The binder covers a stretch of β-sheet and the neighbouring loops on a lipocalin-like domain-containing protein from candidate phyla bacteria. The strands present hydrophobic side chains among charged ones, while the loops offer exposed backbone and polar groups.

Target sequence: MSKTGDWQGTWTIDYLTWTGDRNQGVVILDDERCLSGSDALYRYSGRYTVRDRTLLCDGVEMTPANGCRVTPWGEEASACQVVLWGRRAGAAIEGMMINPGNPHLRFRMTRQTS

Starting design, an antibody Fv: VH: QVQLTESGPGLVAPSQSLSITCTVSGFSRKNPQDHWVRQPPGKGLEWLVVIGPSGKKDYNSALKSRLSISKDNSKSQVFLKMNSLQTDDTAMYYCARLSVLEYWGQGTTLTVSS VL: DIELTQSPATLSVTPGDSVSLSCRASQSLDILLHWYQQKSHESPRLLIKYAFLLYSGIPSRFSGSGSGTDFTLSINSVETEDFGMYFCQQTYSTPYTFGGGTKLEIK

Backbone model:
């Protein structure tokens, strides 16, 4: 079982939607391998796995919030499932937000110090 | 228990059209992706098409001109149509569900023969 | 289209042997490579998703590794129920192509 202690905590997430709009939010990786978070348009929930320097979040549910009615790809839906896959270097993780049939969206997570 | 069941015509003549239905039961996850995959006798697997929760579609480019996918969420059904059938379209046709093909039907055989 | 090349085409082994099956991609897939098993007259079943994540209910003797273009499915101590076809599939971009398969057969 991989140790998650170096990964646990609060992260800022940044990504561009399909229209090029920048979204910034917060992601929490907890000690039970759960991912949660939100930005201005979506709530996130799911689980995470770490192996070596790779973060994998299979089946993260993104739920539109605050009047949003579309996925980050502009599709009408009450929620969508995404895969987050990224590589860590120090306090940053860079990778892709993946939804089948849609273009990959790049994301960056940055560890918050508190 | 999740079940996917394909139903189709079995035997068709060349130049005719295929129409097959996948019926899904026991599934509780919202907004799944649905795929069609075929397998000629004794050969490998060929991915055909995906339809997402909003109805967005993406096709195997080699077959795009002959394929059509649609769905009826109220009946939990997914439909595949293929026009201008030829003998090399003879195969087992499977429906499968989610972004990774986690659930597969039992398949339905199509034979294209004069 | 992304081409997946599986090798060897056929692997003949005795139960108890440990084996590795290869899948090579024509371009980087990151980790978006999945492994399926198909026994005679059955539908495929998912074994491993995202190169290394063992699917629920699959025996721990199965494991996956690799990223980018080179991927391996390993079976530690093959059992008689493991004989059949093995396919890799990518979901990096459509069409979501499969490899040509490796047949695992009894020696």
């Amino acid at each position: 079982m991989s140790k998650t202690g170096d990964w646990q905590g609060t992260w800022t997430i940044d990504y561009l939607t399909w229209t090029g709009d920048r979204n910034q939010g917060v992601v929490i990786l907890d000690d039970e391998r759960c991912l949660s978070g939100s930005d201005a348009l979506y709530r996130y929930s799911g689980r995470y796995t770490v192996r070596d320097r790779t973060l994998l979040c299979d089946g993260v549910e993104m739920t539109p919030a605050n009047g949003c009615r579309v996925t980050p790809w502009g599709e009408e839906a009450s929620a969508c499932q995404v895969v987050l896959w990224g590589r860590r270097a120090g306090a940053a993780i860079e990778g892709m937000m993946i939804n089948p049939g849609n273009p990959h969206l790049r994301f960056r997570m940055t560890r918050q110090t508190s | 228990q999740v079940q996917l069941t394909e139903s189709g015509p079995g035997l068709v003549a060349p130049s005719q059209s295929l129409s097959i239905t996948c019926t899904v039961s026991g599934f509780s996850r919202k907004n799944p992706q649905d795929h069609w995959v075929r397998q000629p006798p004794g050969k490998g697997l060929e991915w055909l098409v995906v339809i997402g929760p909003s109805g967005k579609k993406d096709y195997n480019s080699a077959l795009k001109s002959r394929l059509s996918i649609s769905k009826d969420n109220s009946k939990s059904q997914v439909f595949l149509k293929m026009n201008s059938l030829q003998t090399d379209d003879t195969a087992m046709y499977y429906c499968a569900r989610l972004s990774v093909l986690e659930y597969w039907g039992q398949g339905t055989t199509l034979t294209v023969s004069s | 289209d992304i081409e997946l090349t599986q090798s060897p085409a056929t692997l003949s082994v005795t139960p108890g042997d440990s084996v590795s099956l290869s899948c090579r991609a024509s371009q980087s897939l990151d980790i978006l490579l999945h492994w399926y098993q198909q026994k005679s007259h059955e539908s495929p079943r998912l074994l491993i998703k995202y190169a290394f994540l063992l699917y629920s209910g699959i025996p721990s003797r199965f494991s996956g590794s690799g990223s980018g273009t080179d991927f391996t499915l390993s079976i530690n101590s093959v059992e008689t129920e493991d004989f059949g076809m093995y396919f890799c599939q990518q979901t990096y971009s459509t069409p979501y192509t499969f490899g040509g398969g490796t047949k695992l057969e009894i020696k």

Heavy-chain residues carry the prefix H:, light-chain residues carry L:, and target residues have no prefix. Numbering is sequential along each chain and follows no antibody scheme. All structures and outcomes here come from computational prediction, and none is confirmed by experiment.

At the start, the light chain lies across strand residues R51, L56, D58, V83, W85 and I98. Its CDR-L3 and the heavy chain meet the loop running from P100 to H104, and CDR-H2 also reaches E75. The starting design is the first running best.

## Trial 1: L:50

The edit Y to F at position L:50 is predicted to be deleterious. In CDR-L2, L:Y50 packs against L56, D58 and V83 and hydrogen bonds to D58. Phenylalanine keeps the ring but lacks the hydroxyl, and the variant has no reliable modelled pose. A polar ring tip probably suits this spot, where a carboxylate borders hydrophobic side chains. The tyrosine stays.

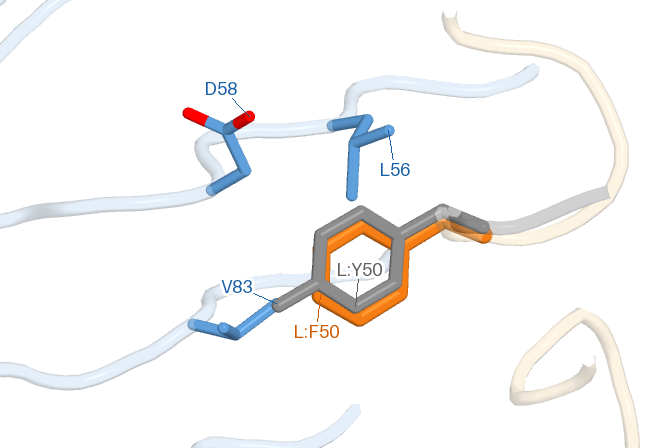
Y to F at position L:50 beside L56, D58 and V83, with the old side chain gray, the new one orange and target residues blue. In every panel, a dashed line is a polar contact in that particular model; only those that persist from model to model count as bonds in the text.

## Trial 2: H:58 and L:96

Together, D to E at position H:58 and Y to F at position L:96 are predicted to be damaging. H:D58 in CDR-H2 only grazes G101, whereas L:Y96 in CDR-L3 hydrogen bonds to that residue's backbone. The variant cannot be placed with confidence. Removing the hydroxyl is a plausible cause, but the longer acid may contribute, and neither edit is kept.

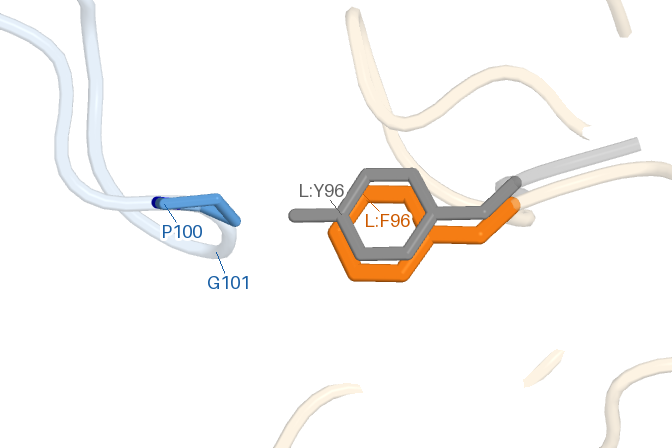
Y to F at position L:96, with P100 and G101.

## Trial 3: L:52

Changing F to E at position L:52 is predicted to be deleterious. This CDR-L2 phenylalanine rests against R51 and L56. Glutamate could in principle pair with the arginine, yet no dependable pose emerges. The likely lesson is that a broad nonpolar face serves this patch better than a complementary charge. The running best is unchanged.

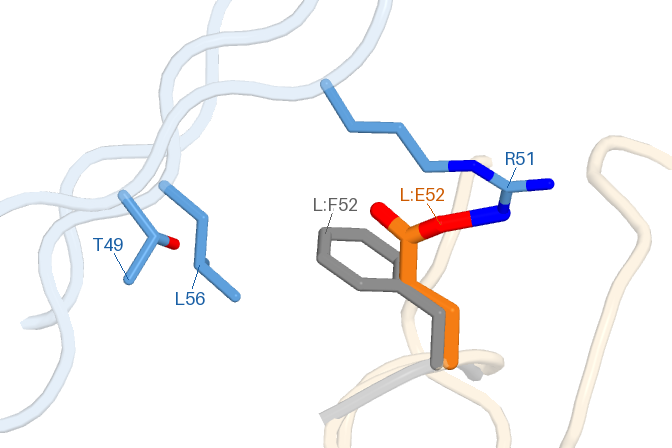
F to E at position L:52, with T49, R51 and L56.

## Trial 4: H:99

In CDR-H3, S to D at position H:99 is predicted to be beneficial. Serine and aspartate both pack against P100, so the contacts do not explain the gain. Aspartate may help shape the binder's loop, though that is conjecture. H:D99 enters the running best.

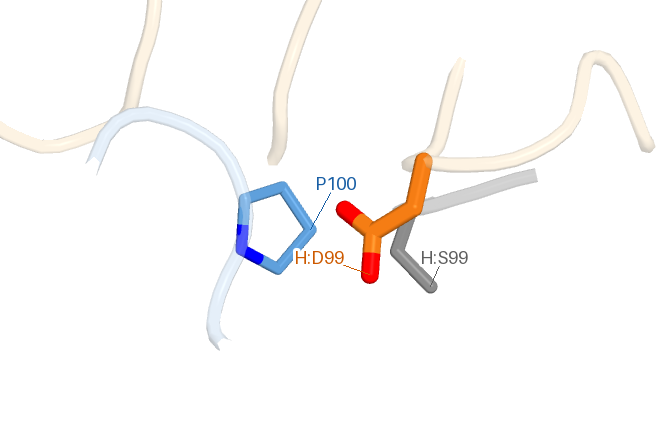
S to D at position H:99, with P100.

## Trial 5: H:52

The edit G to R at position H:52 is predicted to be advantageous and is carried forward. Glycine at this CDR-H2 site makes no consistent contact, while arginine reaches the target loop and packs against G101. H:Q33 loses a contact with P100, but the new reach across the interface seems to outweigh that loss.

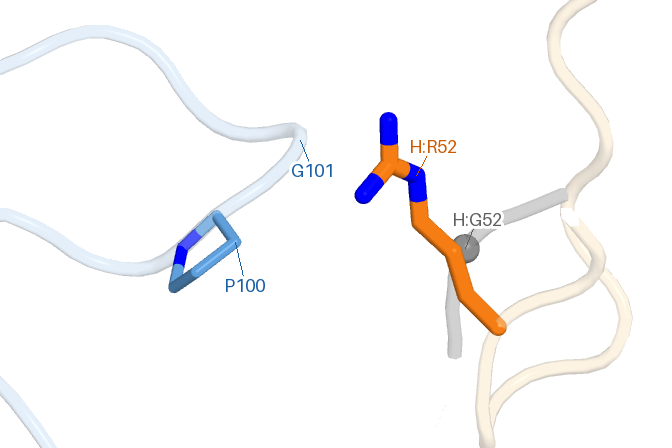
G to R at position H:52, with P100 and G101.

## Trial 6: H:56 and H:58

Combining K to G at position H:56 with D to Q at position H:58 is predicted to be beneficial, and both join the running best. H:K56, which by now hydrogen bonds to the G101 backbone, gives way to a glycine that just brushes E75. H:Q58 packs against G101, where the aspartate has no steady contact.

The surroundings shift too. H:Q33 and H:V50 gain packing on P100, and H:N31 on A79, while L:L53 loses contact with D58. H:R52 trades its packing on G101 for a salt bridge with E75 and a hydrogen bond to the P100 backbone. Removing the lysine may make room for this arrangement, but the two edits cannot be credited separately.

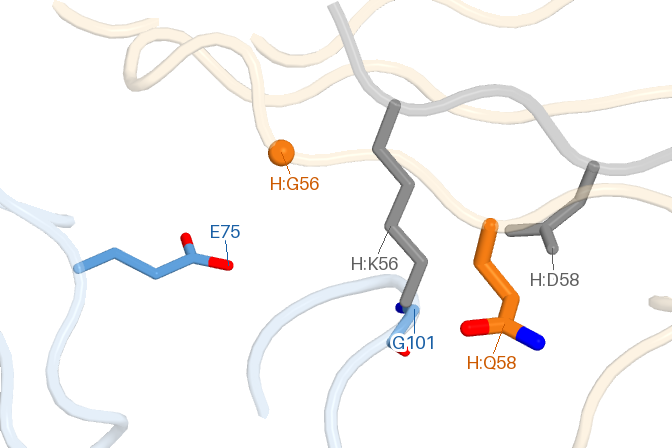
K to G at position H:56 and D to Q at position H:58, with E75 and G101.

## Trial 7: H:50 and H:52

The pair V to T at position H:50 and R to L at position H:52 is predicted to be strongly deleterious. Threonine gives up the valine's packing on P100. Leucine lies against G101 but can supply neither the salt bridge to E75 nor the hydrogen bond to P100. H:S54 also loses a hydrogen bond to E75, and H:Q33 leaves P100. Small packing gains in CDR-L2 apparently cannot offset this looser hold on the loops, so both edits are dropped.

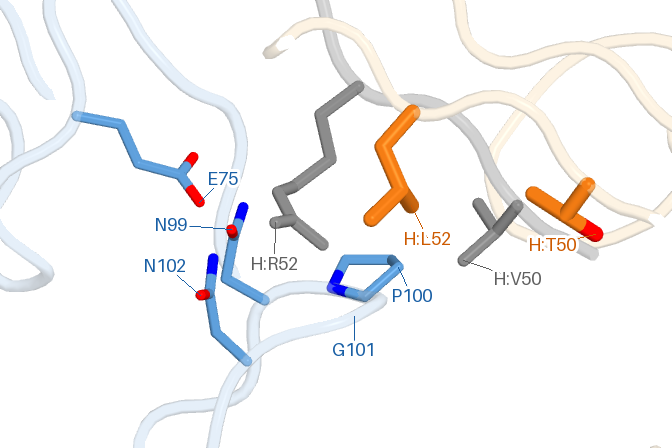
R to L at position H:52 and V to T at position H:50, with E75 and N99 through N102.

## Trial 8: H:56 and L:32

Making G to R at position H:56 along with L to F at position L:32 is predicted to be highly damaging. Unlike the glycine, H:R56 forms a salt bridge with E75 and hydrogen bonds to N102 and the G101 backbone. However, H:R52 loses its own bridge to E75, and packing by H:V50 and H:N31 disappears. In CDR-L1, phenylalanine packs against I98 just as leucine does.

The arginines may compete for E75, or the larger ring may fit poorly. Either way, a residue can gain attractive contacts while the design as a whole suffers. Neither edit is retained.

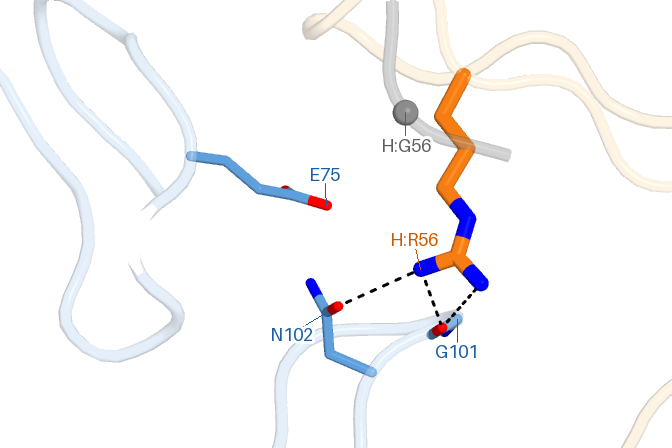
G to R at position H:56, with E75, G101 and N102.

## Trial 9: H:52 and L:30

A large deleterious effect is predicted for R to F at position H:52 with D to G at position L:30. Phenylalanine cannot reproduce the arginine's polar links to E75 and P100, and glycine removes the CDR-L1 side chain that packs against W85. The variant's placement is uncertain and either loss could matter. The running best stands.

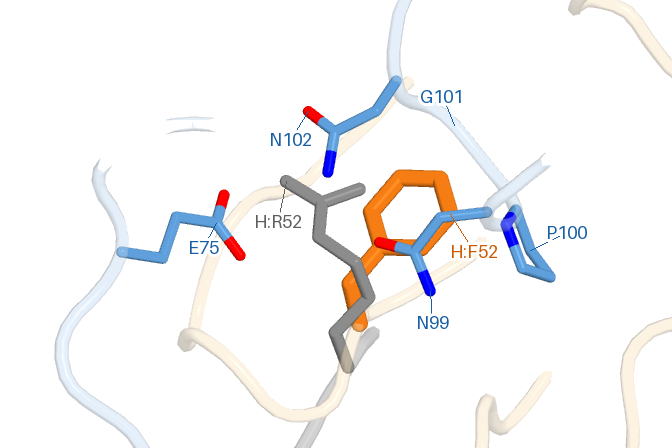
R to F at position H:52, with the variant laid onto the earlier design's pose beside E75 and N99 through N102.

## Trial 10: H:98

On its own, L to R at position H:98 is predicted to be neutral. The leucine in CDR-H3 has no regular target contact, and arginine only skims Q81. The position seems peripheral enough to accept a charge, but the edit is not adopted here.

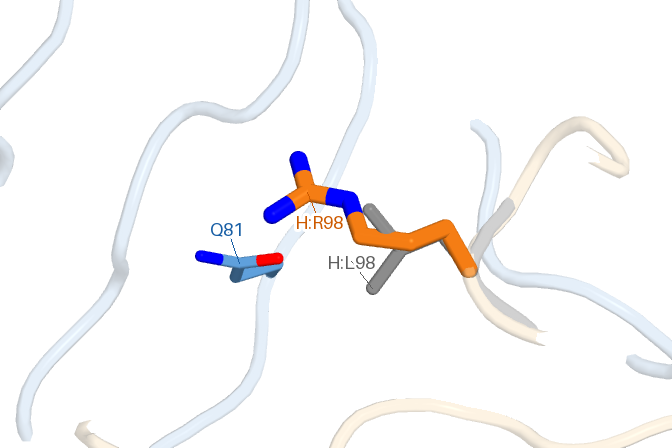
L to R at position H:98, with Q81.

## Trial 11: L:50 and L:94

Together, Y to N at position L:50 and T to R at position L:94 are predicted to be severely damaging. Asparagine is polar but probably too small to cover L56, D58 and V83 as tyrosine does. Arginine adds bulk in CDR-L3, where threonine scarcely meets G101. With no trustworthy pose, their effects cannot be untangled, and both are discarded.

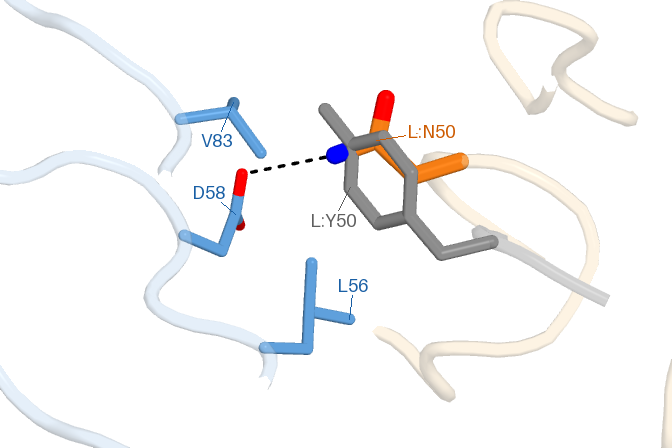
Y to N at position L:50, with L56, D58 and V83.

## Trial 12: L:31 and L:50

The edits I to V at position L:31 and Y to I at position L:50 are predicted to be strongly deleterious and are not kept. Valine shortens a side chain that packs against W85, and isoleucine offers neither the ring nor the hydroxyl of tyrosine. Again the pose is unreliable. Hydrophobicity alone appears insufficient at L:50, although the edit at L:31 may share the responsibility.

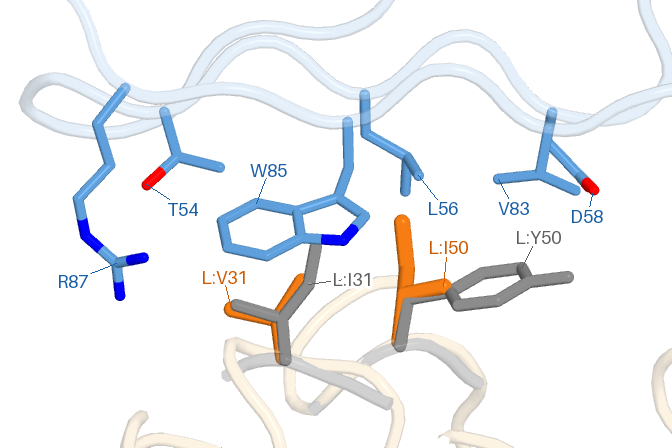
Y to I at position L:50 and I to V at position L:31, with the variant laid onto the earlier design's pose near L56, D58, V83 and W85.

## Trial 13: H:32

In CDR-H1, P to N at position H:32 is predicted to be tolerated, with no clear gain. Neither residue makes steady contact with the target, which may explain why even replacing a rigid proline matters little. The running best keeps the proline.

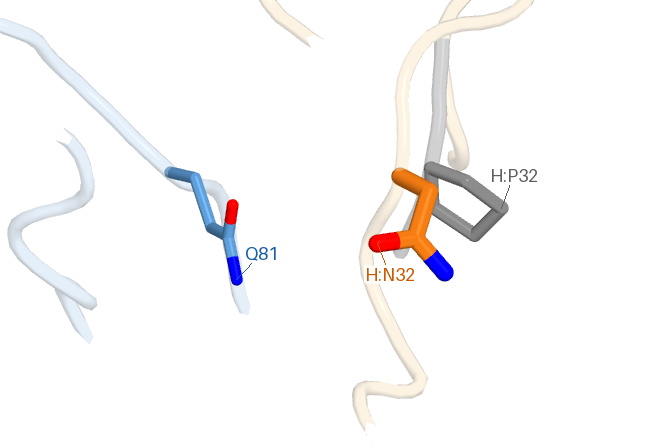
P to N at position H:32, with Q81.

## Trial 14: H:33 and H:98

Pairing Q to V at position H:33 with L to R at position H:98 is predicted to be advantageous, and both are carried forward. Valine in CDR-H1 packs against P100, as glutamine does, while H:98 has no steady contact before or after. L:Y50 regains its hydrogen bond to D58, which has lapsed since the start, and H:N31 leaves A79.

Because the arginine alone is neutral on the same running best in trial 10, valine is the likelier source of the gain. Its compact side chain may sit better against the proline ring.

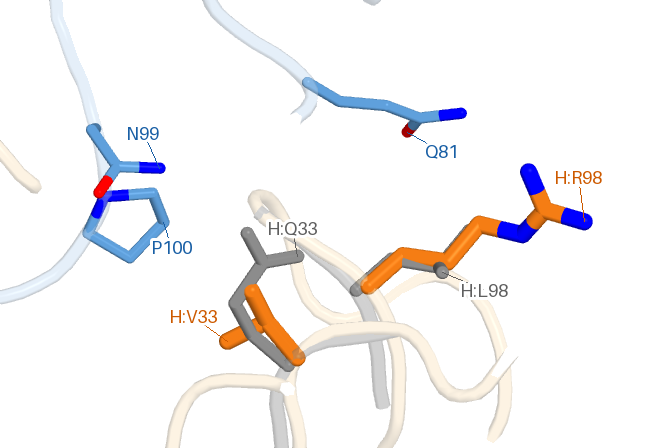
Q to V at position H:33 and L to R at position H:98, with Q81, N99 and P100.

## Trial 15: L:30

A neutral effect is predicted for D to E at position L:30. Both acids pack against W85, so this contact seems to accommodate an extra methylene. The aspartate remains.

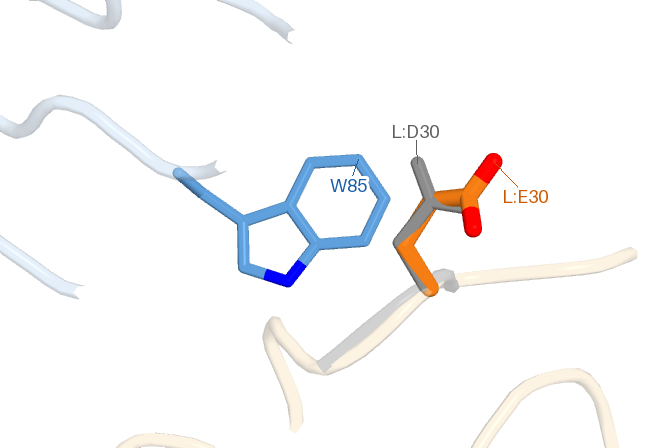
D to E at position L:30, with W85.

## Trial 16: H:33

The edit V to T at position H:33 is predicted to be tolerated, without improving on the running best. Threonine has nearly the same branched shape and still packs against P100, suggesting that shape matters more than strict hydrophobicity. The hydrogen bond from L:Y50 to D58 disappears at no evident cost, so that bond alone is unlikely to account for the tyrosine's value. Valine stays.

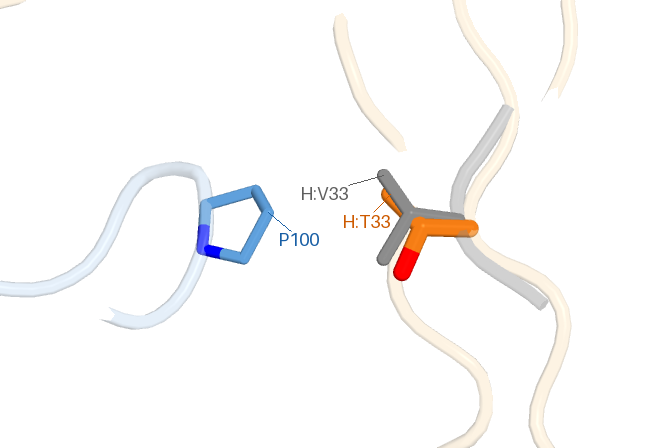
V to T at position H:33, with P100.

## Trial 17: L:52

Tried on the present running best, F to E at position L:52 is predicted to be highly damaging. Packing against R51 and L56 shrinks to glancing contact with R51 and T54, and no salt bridge forms. L:Y50 loses both its packing and its hydrogen bond with D58, and the L:G64 backbone loses a hydrogen bond to R51. The ring thus seems to help seat its neighbours on the sheet, and it is retained.

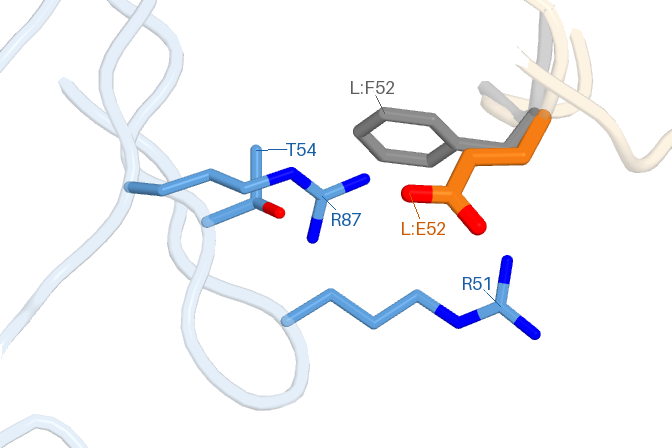
F to E at position L:52, with the old binder laid onto the new pose beside R51, T54 and R87.

## Trial 18: H:52 and L:30

The combination of R to N at position H:52 and D to L at position L:30 is predicted to be strongly deleterious. H:R52 bridges to E75, hydrogen bonds to the P100 backbone and packs against N102, a span that the short, uncharged asparagine is unlikely to match. Leucine replaces the acid beside W85. No convincing pose results, so the edits cannot be weighed separately, and both are set aside.

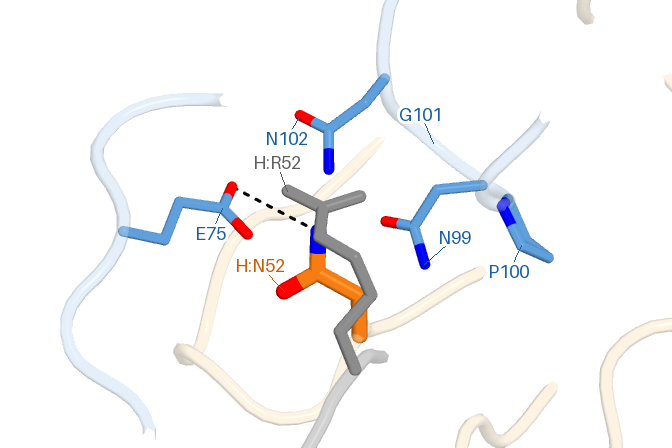
R to N at position H:52, with E75 and N99 through N102.

## What the target wants

The overall best is the design from trial 14: VH: QVQLTESGPGLVAPSQSLSITCTVSGFSRKNPVDHWVRQPPGKGLEWLVVIRPSGGKQYNSALKSRLSISKDNSKSQVFLKMNSLQTDDTAMYYCARRDVLEYWGQGTTLTVSS VL: DIELTQSPATLSVTPGDSVSLSCRASQSLDILLHWYQQKSHESPRLLIKYAFLLYSGIPSRFSGSGSGTDFTLSINSVETEDFGMYFCQQTYSTPYTFGGGTKLEIK

It carries H:V33, H:R52, H:G56, H:Q58, H:R98 and H:D99, with the light chain unchanged. It is predicted to be far better than the start, and its interface is modelled with confidence.

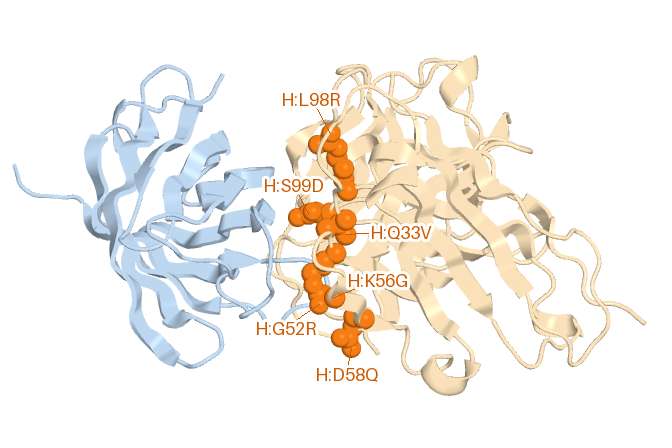
The whole final complex, with the target pale blue, the binder pale orange and side chains that differ from the start as orange spheres.

On the sheet, the predictions favor aromatic side chains: tyrosine at L:50 over L56, D58 and V83, and phenylalanine at L:52 against R51 and L56. L:I31 and either acid at L:30 cover W85, and L:L32 meets I98. Salt bridges from L:K49 to D58 and H:K30 to E61 are also modelled, though no trial edits those positions.

At the loops, the predictions favor arginine at H:52, reaching both E75 and the P100 backbone. Around P100 they prefer a small branched residue at H:33 and aspartate at H:99. Glycine at H:56 and glutamine at H:58 are favored as a pair, and L:Y96 supplies a hydroxyl for the G101 backbone. H:32 and H:98 appear more permissive.

The clearest edits to avoid, because each is predicted to be damaging alone, are removing the hydroxyl at L:50 and putting glutamate at L:52. With less certainty, since the evidence comes from paired edits, the predictions also argue against replacing H:R52, removing the hydroxyl at L:96 and crowding E75 with a second arginine at H:56.